# Side-chain swaps in a minibinder against a TlpA family disulfide reductase

The target was a TlpA family protein disulfide reductase from Burkholderiales, possibly a single domain of the full protein. The site examined consisted mostly of loops, with some helical residues and a small contribution from a strand.

Target sequence: MLAAAGTASAAALEPGTLAPDIALPQANLPIGRLSDLRGRVVYLDFWASWCGPCRLSFPWMARLQANHQARGLQVLALNLDERRADADAFLARTPAAFGVAFDASGEGAKRFGVKGMPSSALIDANGRLLWQHRGFRLDEAPELERRIVEALPRQ

Starting sequence of the 91-residue minibinder: PRYFRRFRRYLREDGDDELLRRDERDLLRRVRQNLRSQRRFDRRVFGDDDDDDDDEDDEEEDRRLDRFFEYYEEIDDDFLGYNLVEYLKQQ

Modelled complex:
């Protein structure tokens, strides 16, 4: 009897457990899966071109990347558009100064249980999920950054 | 503040669009498109069968928005209200 081995179930995500090792297709970094970022703390953002509020977080994420890159932060924004051209049009108007990947299948979003956008997750350097956050508001940004900085190695 | 609940009421009650400025009407149109796109995404990715969206008169459209609105409020996301204010400030 052959059991299908190795398909990780999209179980309920509990803080402290390993985050799903999702694919990161067509990334602007030399990576192909989330596990390729072991050793860095990852702020994973889920976005789509039709998500108006997703535009508000991009300048903040660019600052986040610039301010904390040296301490081991990697911002990665995973696009969920069905058509790549729509994502490209968004990026032409809202440049990303951080990691971007594109997954029209939505499988990564499904594994993270992403039903509303924008949505984000923080993943530590060992690949463990620290927290997830739904939405993005400018008045929440300082607290989100504080929580991200707490996960970074001290200098 | 919970702008989403206030804005949801405006969307549900089909407020008199003639009282809105042109840029406000344009923004409302974009918000409605965003809500439809979110439902399409949920169906595509999670297999949520909110049925054939082509059941098509305006009253059925309003009922679809109501069901989507209930789902979105369950998520407790303020993005529409807060982002509407920020968007208007930048116009």
């Amino acid at each position: 009897m052959l059991a299908a081995a190795g398909t990780a179930s999209a179980a309920a995500l509990e803080p402290g457990t390993l985050a799903p090792d999702i694919a990161l297709p067509q990334a602007n970094l030399p990576i192909g899966r989330l596990s390729d970022l072991r050793g860095r703390v990852v702020y994973l953002d889920f976005w789509a071109s039709w998500c108006g509020p997703c535009r508000l977080s991009f300048p903040w994420m660019a600052r986040l990347q610039a301010n904390h890159q040296a301490r081991g932060l990697q911002v990665l924004a995973l696009n969920l558009d069905e058509r790549r051209a729509d994502a490209d049009a968004f990026l032409a108007r809202t440049p990303a100064a951080f990691g971007v990947a594109f997954d029209a299948s939505g499988e990564g979003a499904k594994r993270f249980g992403v039903k509303g956008m924008p949505s984000s997750a923080l993943i530590d350097a060992n690949g463990r999920l620290l927290w997830q956050h739904r939405g993005f508001r400018l008045d929440e940004a300082p607290e989100l950054e504080r929580r991200i900085v707490e996960a970074l190695p001290r200098q | 503040p919970r702008y989403f609940r206030r804005f949801r009421r405006y969307l549900r009650e089909d407020g008199d669009d003639e009282l809105l400025r042109r840029d406000e009407r344009d923004l409302l149109r974009r918000v409605r498109q965003n809500l439809r796109s979110q439902r399409r995404f949920d169906r595509r990715v999670f297999g949520d069968d909110d049925d054939d969206d082509d059941d098509e008169d305006d009253e059925e459209e309003d009922r679809r928005l109501d069901r989507f609105f209930e789902y979105y409020e369950e998520i407790d996301d303020d993005f529409l209200g807060y982002n509407l204010v920020e968007y208007l400030k930048q116009q």

All structures and outcomes described here are predictions from a structural model, and none was measured. Each variant was made from the best design so far, and every swap refers to a binder residue.

## Helices 3, 4 and 5 of the binder

The starting design could not be placed reliably on the target, so its residues had no assignable contacts. The first variant combined Gln38→Pro/Phe46→Tyr in helix 3 with Glu86→Ile in helix 5. It was predicted to lose affinity, and its placement was also uncertain. Proline may have disturbed the helix, but no contacts were available to explain the result.

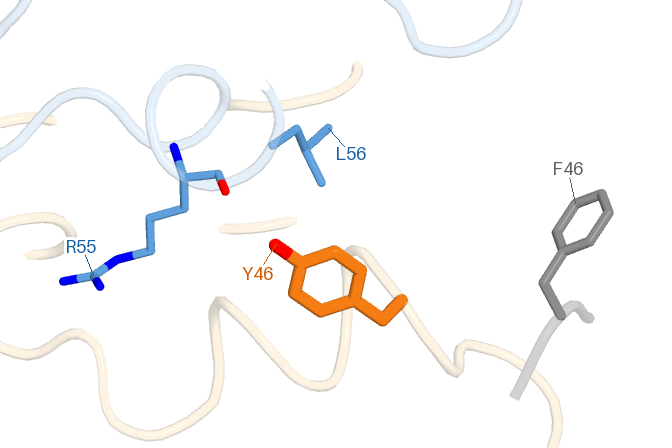
Phe46→Tyr near target Arg55 and Leu56, with the earlier binder overlaid on the new pose (old side chain gray, new one orange, target residues blue). The close-ups each come from a single predicted structure, whose polar contacts are dashed; the text counts only contacts that most of the models share.

Val45→Thr/Tyr71→Ile/Phe79→Thr changed helices 3, 4 and 5, respectively. Relative to the starting design, these swaps weakened the modelled association. The binding geometry remained unresolved, leaving the cause unknown.

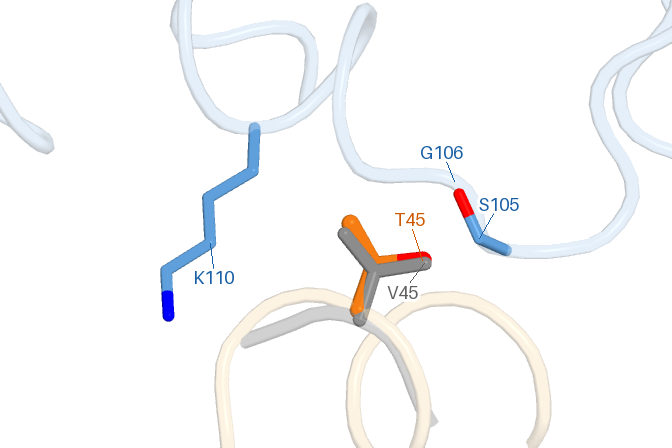
Val45→Thr beside target Ser105, Gly106 and Lys110.

Ile75→Met/Asp78→His/Tyr82→Leu spanned helix 4, the following loop and helix 5. After these swaps, the target was expected to be bound about as well as by the starting design, which was retained. None of the new side chains engaged the target consistently.

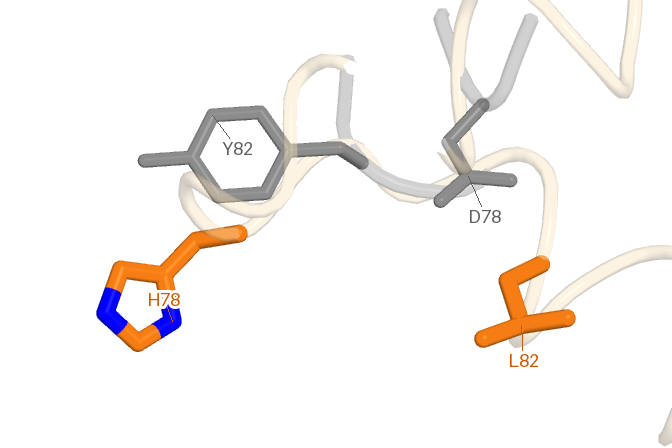
Asp78→His/Tyr82→Leu, with the earlier binder overlaid on the new pose and no target residue near enough to draw.

## Helix 3 and the target surface around Trp50, Glu82 and Lys115

Asp42→Glu lengthened an acidic side chain in helix 3 by one methylene group. This variant gained predicted affinity and became the best design so far. The binder now adopted a defined pose, with Glu42 resting against target Lys115. The longer reach probably suited the positively charged lysine, although no salt bridge was assigned.

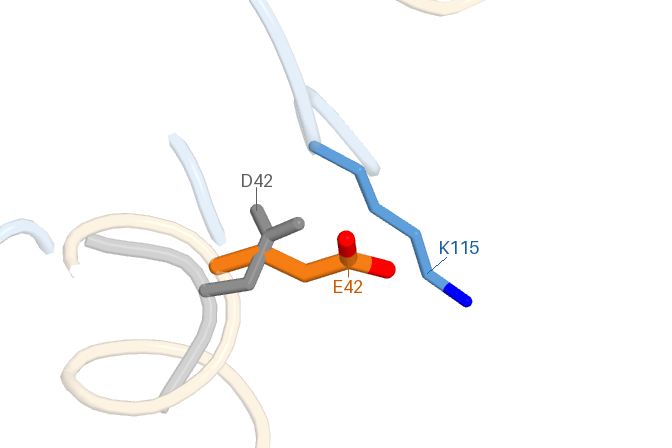
Asp42→Glu beside target Lys115.

Ser37→His/Asp77→Glu replaced a serine lying against target Trp50 and a loop aspartate that formed a salt bridge with target Arg137 while sitting near the like-charged Glu140. The pair left the computed association essentially unaltered and was not kept. His37 still met Trp50, but Glu77 had no stable partner, and binder Tyr87 left target Gly52 and Arg55. Losing both an attraction and a repulsion at position 77 may have had little net effect.

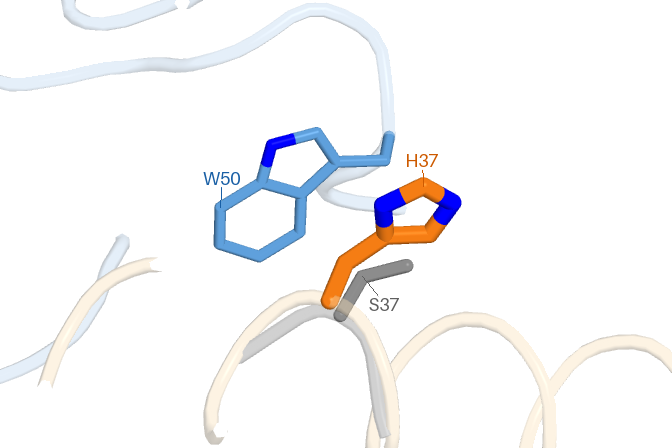
Ser37→His beside target Trp50.

Phe41→Val/Glu42→Arg/Leu84→Phe altered residues in helices 3 and 5. Phe41 had lain among target Trp50, Leu80, Lys115 and Met117, Glu42 against target Lys115, and Leu84 against target Pro53. Following the swaps, the target was predicted to be bound far worse than by the best design so far, and no reliable pose remained. Valine would fill less of the largely hydrophobic patch and arginine could repel Lys115, but neither effect was separated from the added bulk at position 84.

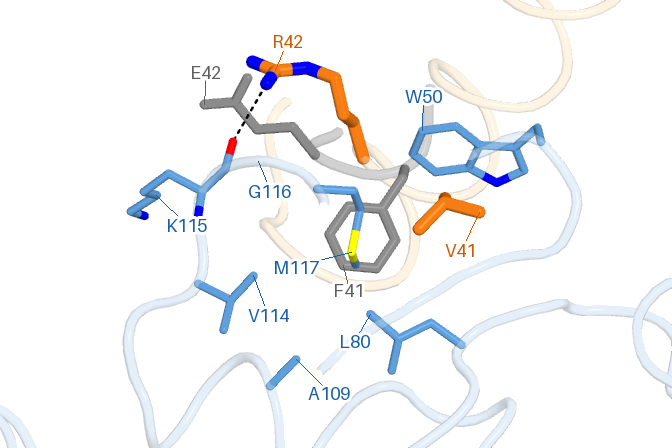
Phe41→Val/Glu42→Arg among target residues including Trp50, Leu80, Lys115 and Met117.

Ser37→Trp/Phe46→Thr/Asn83→Gln replaced the serine at target Trp50, a ring covering target Lys110 and Gly113 to Lys115, and an asparagine that touched target Pro53 and hydrogen-bonded to the backbone of Phe136 and Arg137. The variant roughly kept its predicted affinity and was not adopted. In a shifted pose, Trp37 stayed on target Trp50, Thr46 only grazed target Lys110, and Gln83 moved to target Leu56. New interactions elsewhere, including a salt bridge from binder Arg40 to target Glu82, may have offset the losses.

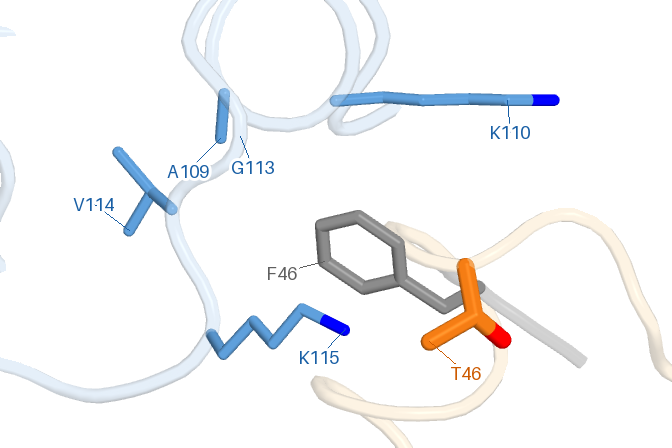
Phe46→Thr beside target Ala109, Lys110 and Gly113 to Lys115.

Ser37→Leu/Arg44→Ile again changed the serine at target Trp50, together with an arginine that formed a salt bridge with target Glu82 and hydrogen bonds to the backbone of target Leu80 and Ala104. Relative to the best design so far, the swaps greatly weakened the modelled association. The binder could no longer be placed with confidence. Isoleucine can reproduce none of the arginine's polar interactions, which offered a plausible cause.

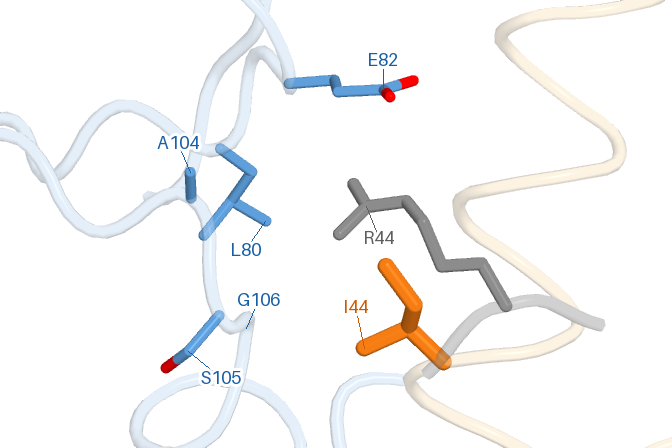
Arg44→Ile near target Leu80, Glu82 and Ala104 to Gly106.

In Val45→Pro/Leu80→Phe/Leu84→Val, the original valine had contacted target Gly106 and Lys110, binder Leu80 had brushed target Met117, and binder Leu84 had met target Pro53. With these swaps, the target was expected to be bound far worse, and the pose became indeterminate. Proline lacks the backbone amide hydrogen needed within a helix and may have distorted helix 3, although the helix 5 swaps could also have contributed.

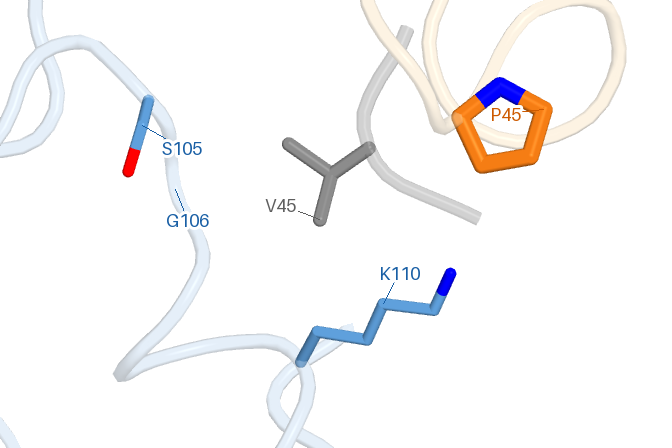
Val45→Pro near target Ser105, Gly106 and Lys110, with the variant overlaid on the earlier pose.

Ser37→Val/Arg40→Ala/Arg44→Met replaced the serine at target Trp50, an arginine at the fringe of target Glu82, and the arginine bridged to that glutamate. The variant suffered a large loss of predicted affinity and had no dependable placement. Methionine approaches arginine in length but lacks its charge and hydrogen-bond donors. Both variants at position 44 were thus consistent with a need for those groups, though both also put an aliphatic residue at position 37.

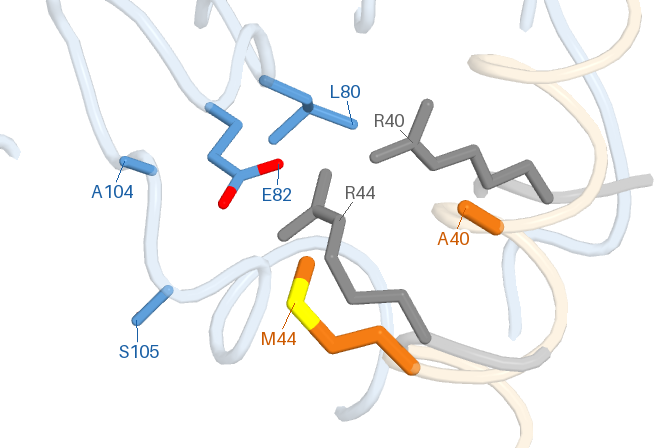
Arg40→Ala/Arg44→Met near target Leu80, Glu82, Ala104 and Ser105.

## Helix 5 and the target segment from Trp50 to Leu56

Glu13→Arg/Ser37→His/Glu86→Gln changed the serine at target Trp50 and two glutamates, in helices 1 and 5, that had no persistent target contact. The combination greatly strengthened the computed association and became the best design so far.

The pose shifted, with Gln86 settling against target Gly52, Pro53 and Leu56 and His37 staying on target Trp50. Binder Asp76 and Asp78 formed salt bridges with target Arg134 and Arg137, respectively, and binder Phe41 reached target Ala109, while binder Tyr87 left target Gly52 and Arg55. A neutral amide probably suited the nonpolar patch around Pro53 better than a carboxylate did. However, no swap was tested alone, and the role of binder Arg13, near the like-charged target Arg137, was unclear.

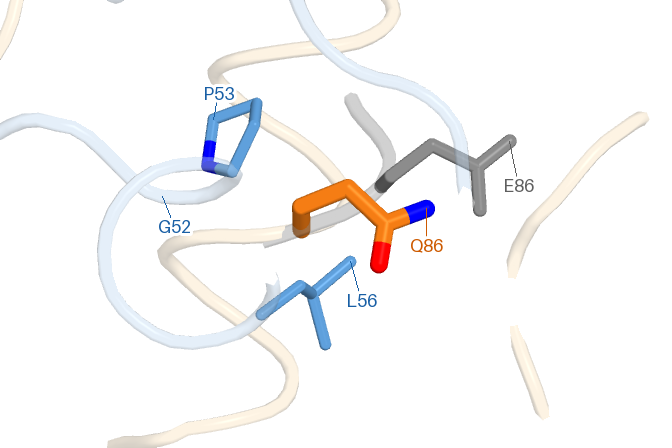
Glu86→Gln beside target Gly52, Pro53 and Leu56, with the earlier binder overlaid on the new pose.

Tyr87→Trp enlarged a helix 5 ring that leaned on target Trp50. Following this swap, the target was predicted to be bound worse than by the best design so far. Trp87 lay on target Gly52 and Pro53 instead. Binder Tyr82 lost Pro53, and binder Asn34 and Asn83 lost their hydrogen bonds to the backbone of target Trp50 and Met117. The larger ring may have displaced its neighbours at a cost that new contacts from binder Gln38 and Gln90 did not repay.

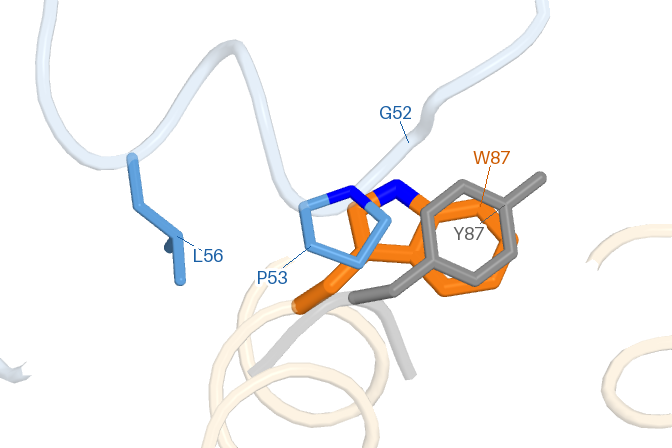
Tyr87→Trp beside target Gly52 and Pro53, with the earlier binder overlaid on the new pose.

## The contact faces of helices 3 and 5

Phe46→Tyr/Asp77→Pro added a hydroxyl to the ring lying on target Gly113 to Lys115 and stiffened a loop position that now had no regular partner. This variant lost much of its predicted affinity. Tyr46 hydrogen-bonded to the backbone of target Val114, but the pose moved, separating binder Phe41 from target Ala109 and binder Asp78 from target Arg137. Either the hydroxyl repositioning helix 3 or the proline reshaping the acidic loop could have been responsible.

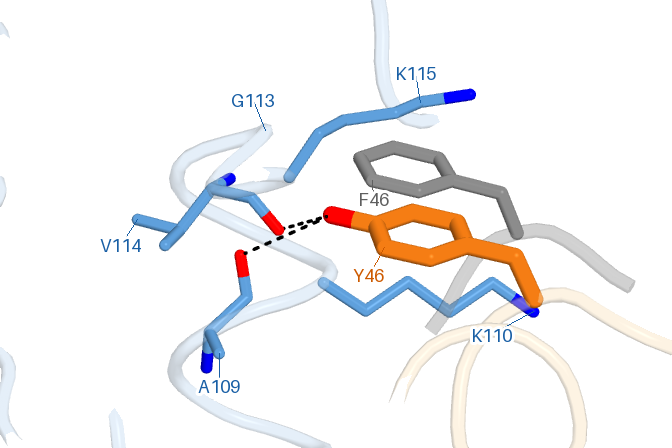
Phe46→Tyr beside target Ala109, Lys110 and Gly113 to Lys115.

Gln38→Ala/Gln86→Glu/Tyr87→Trp changed two residues touching target Trp50 and the glutamine on target Gly52, Pro53 and Leu56. Relative to the best design so far, it sharply weakened the modelled association. Ala38 still reached Trp50 in an altered pose, but neither Glu86 nor Trp87 held a contact, and binder Asn34 lost its hydrogen bond. This agreed with a preference for a neutral residue at position 86 without isolating it.

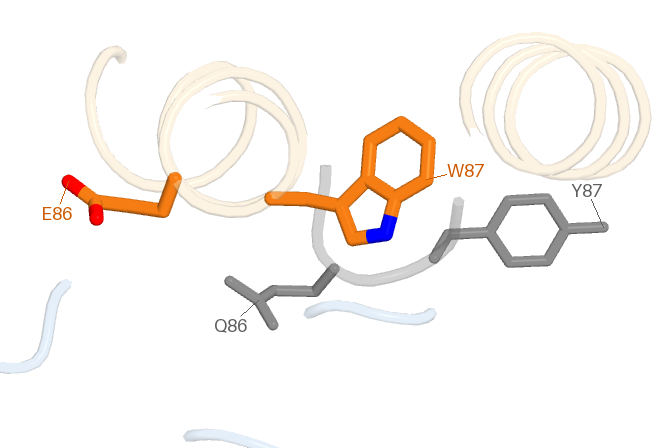
Gln86→Glu/Tyr87→Trp, with the earlier binder overlaid on the new pose.

His37→Tyr/Phe41→Met/Val45→Met ran along one face of helix 3. The histidine had touched target Trp50, the phenylalanine target Trp50, Leu80, Ala109, Val114 and Met117, and the valine target Ala109 and Lys110. After these swaps, the target was expected to be bound far worse, and no trustworthy pose was found. Since methionine is also nonpolar, side-chain shape probably mattered on this face as well as hydrophobicity.

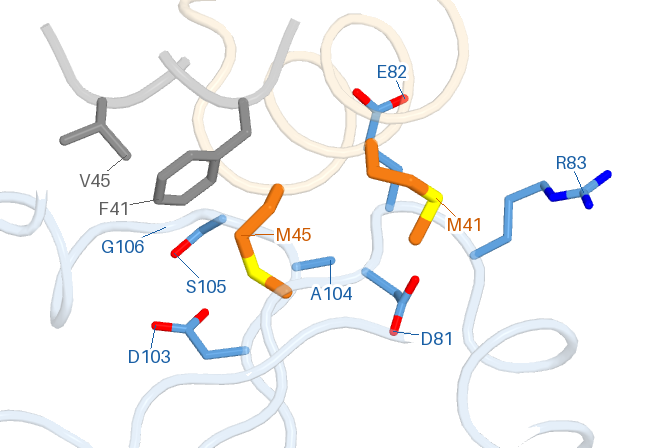
Phe41→Met/Val45→Met near target Asp81 to Arg83 and Asp103 to Gly106, with the variant overlaid on the earlier pose.

## The aromatic residues of helices 4 and 5

Val31→Ala/Tyr72→Trp replaced a helix 3 valine with no lasting target contact and a helix 4 tyrosine hydrogen-bonded to the backbone of target Lys115. The variant gained predicted affinity and became the best design so far. Trp72 spread across target Lys115, Gly116 and Arg134, whereas Ala31 remained unengaged. A broad indole suits the exposed backbone of glycine and the long side chains of basic residues, making it the likelier contributor, although the swaps were not separated.

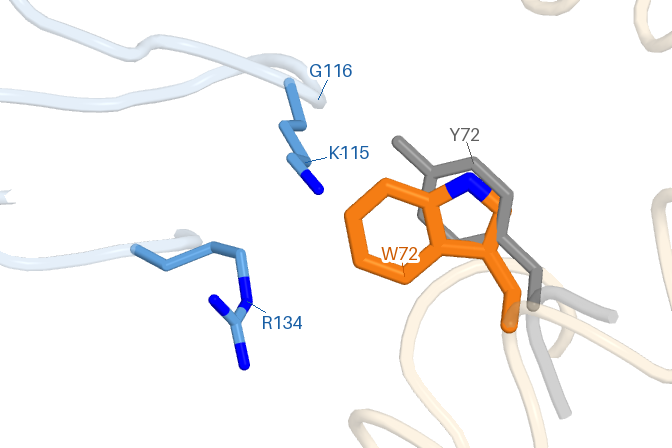
Tyr72→Trp beside target Lys115, Gly116 and Arg134.

Tyr87→Trp was then made in this new background, where the tyrosine still rested on target Trp50. The swap did not appreciably alter the computed association and was not carried forward. Trp87 kept the Trp50 contact and added target Gly52. Comparison with the earlier single swap suggested that the larger ring was tolerated when it stayed on Trp50.

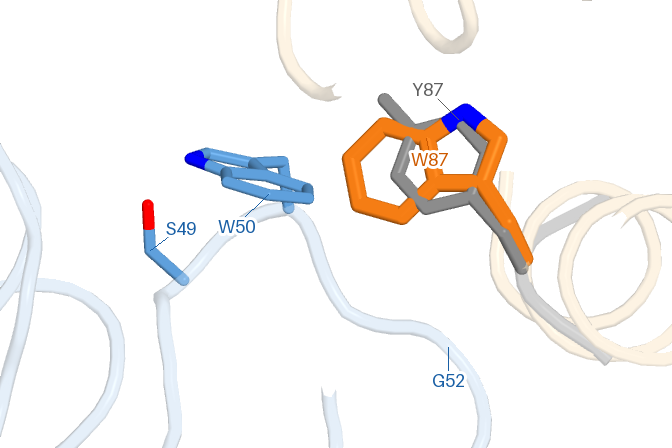
Tyr87→Trp beside target Ser49, Trp50 and Gly52.

Arg8→Leu/Tyr87→Trp paired the same swap with the replacement of a helix 1 arginine that had no consistent target contact. Following both, the target was predicted to be bound far worse than by the best design so far. The binder shifted, Trp87 moved from target Trp50 to Gly52, Pro53 and Leu56, and binder Trp72 lost target Lys115, Gly116 and Arg134. Because Tyr87→Trp alone had been neutral, Arg8→Leu was implicated, by itself or in combination. The contacts did not explain how it acted.

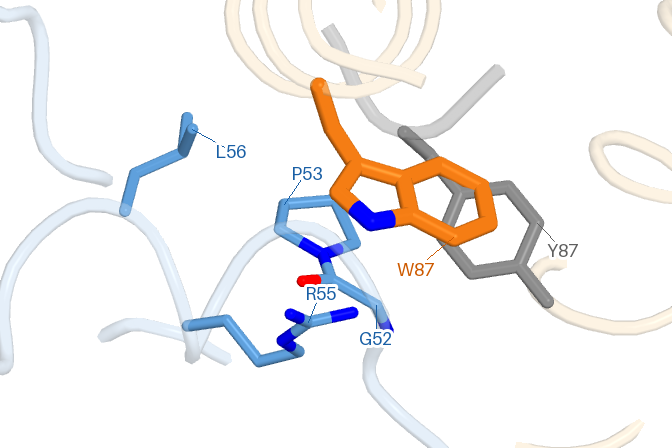
Tyr87→Trp near target Gly52, Pro53, Arg55 and Leu56, with the earlier binder overlaid on the new pose.

## The interface as a whole

The best design overall carried Glu13→Arg/Val31→Ala/Ser37→His/Asp42→Glu/Tyr72→Trp/Glu86→Gln. It was predicted to bind far better than the starting design, with a confidently modelled interface.

Final sequence: PRYFRRFRRYLRRDGDDELLRRDERDLLRRARQNLRHQRRFERRVFGDDDDDDDDEDDEEEDRRLDRFFEYWEEIDDDFLGYNLVQYLKQQ

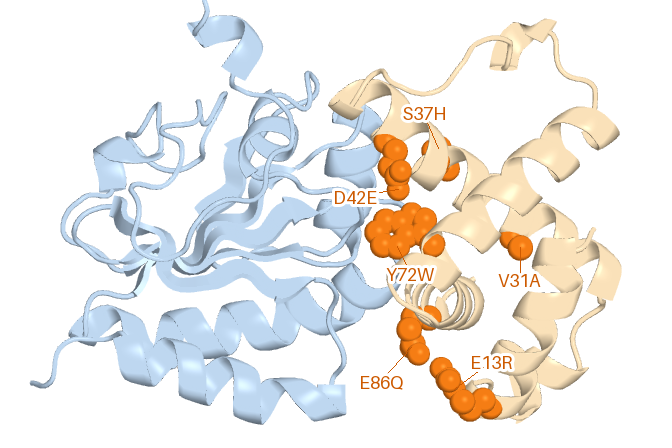
The final complex, with the target pale blue, the binder pale orange and the side chains that differ from the start as orange spheres.

The predictions favored a helix 3 that combined shaped nonpolar side chains with long charged ones. Binder Phe41 occupied the patch around target Trp50, Leu80 and Met117, with Val45 on target Gly106 and Lys110 and Phe46 along target Gly113 to Lys115. Arginine at position 44 paired with target Glu82 and nearby backbone. Glutamate at position 42, beside target Lys115, was the only gain traced to a single swap. Position 37 appeared more permissive, with serine, histidine and tryptophan all reaching target Trp50.

Elsewhere on the binder, the predictions favored a broad aromatic ring at position 72, aspartates at 76 and 78 facing target Arg134 and Arg137, a neutral glutamine at 86 beside target Pro53, and a tyrosine at 87 on target Trp50. Tryptophan at 87 was neutral at best. On the weaker evidence of combined swaps, the changes to avoid were smaller or more flexible residues at 41, a positive charge at 42, nonpolar residues at 44, proline at 45 or 77, a return to glutamate at 86, and leucine at 8.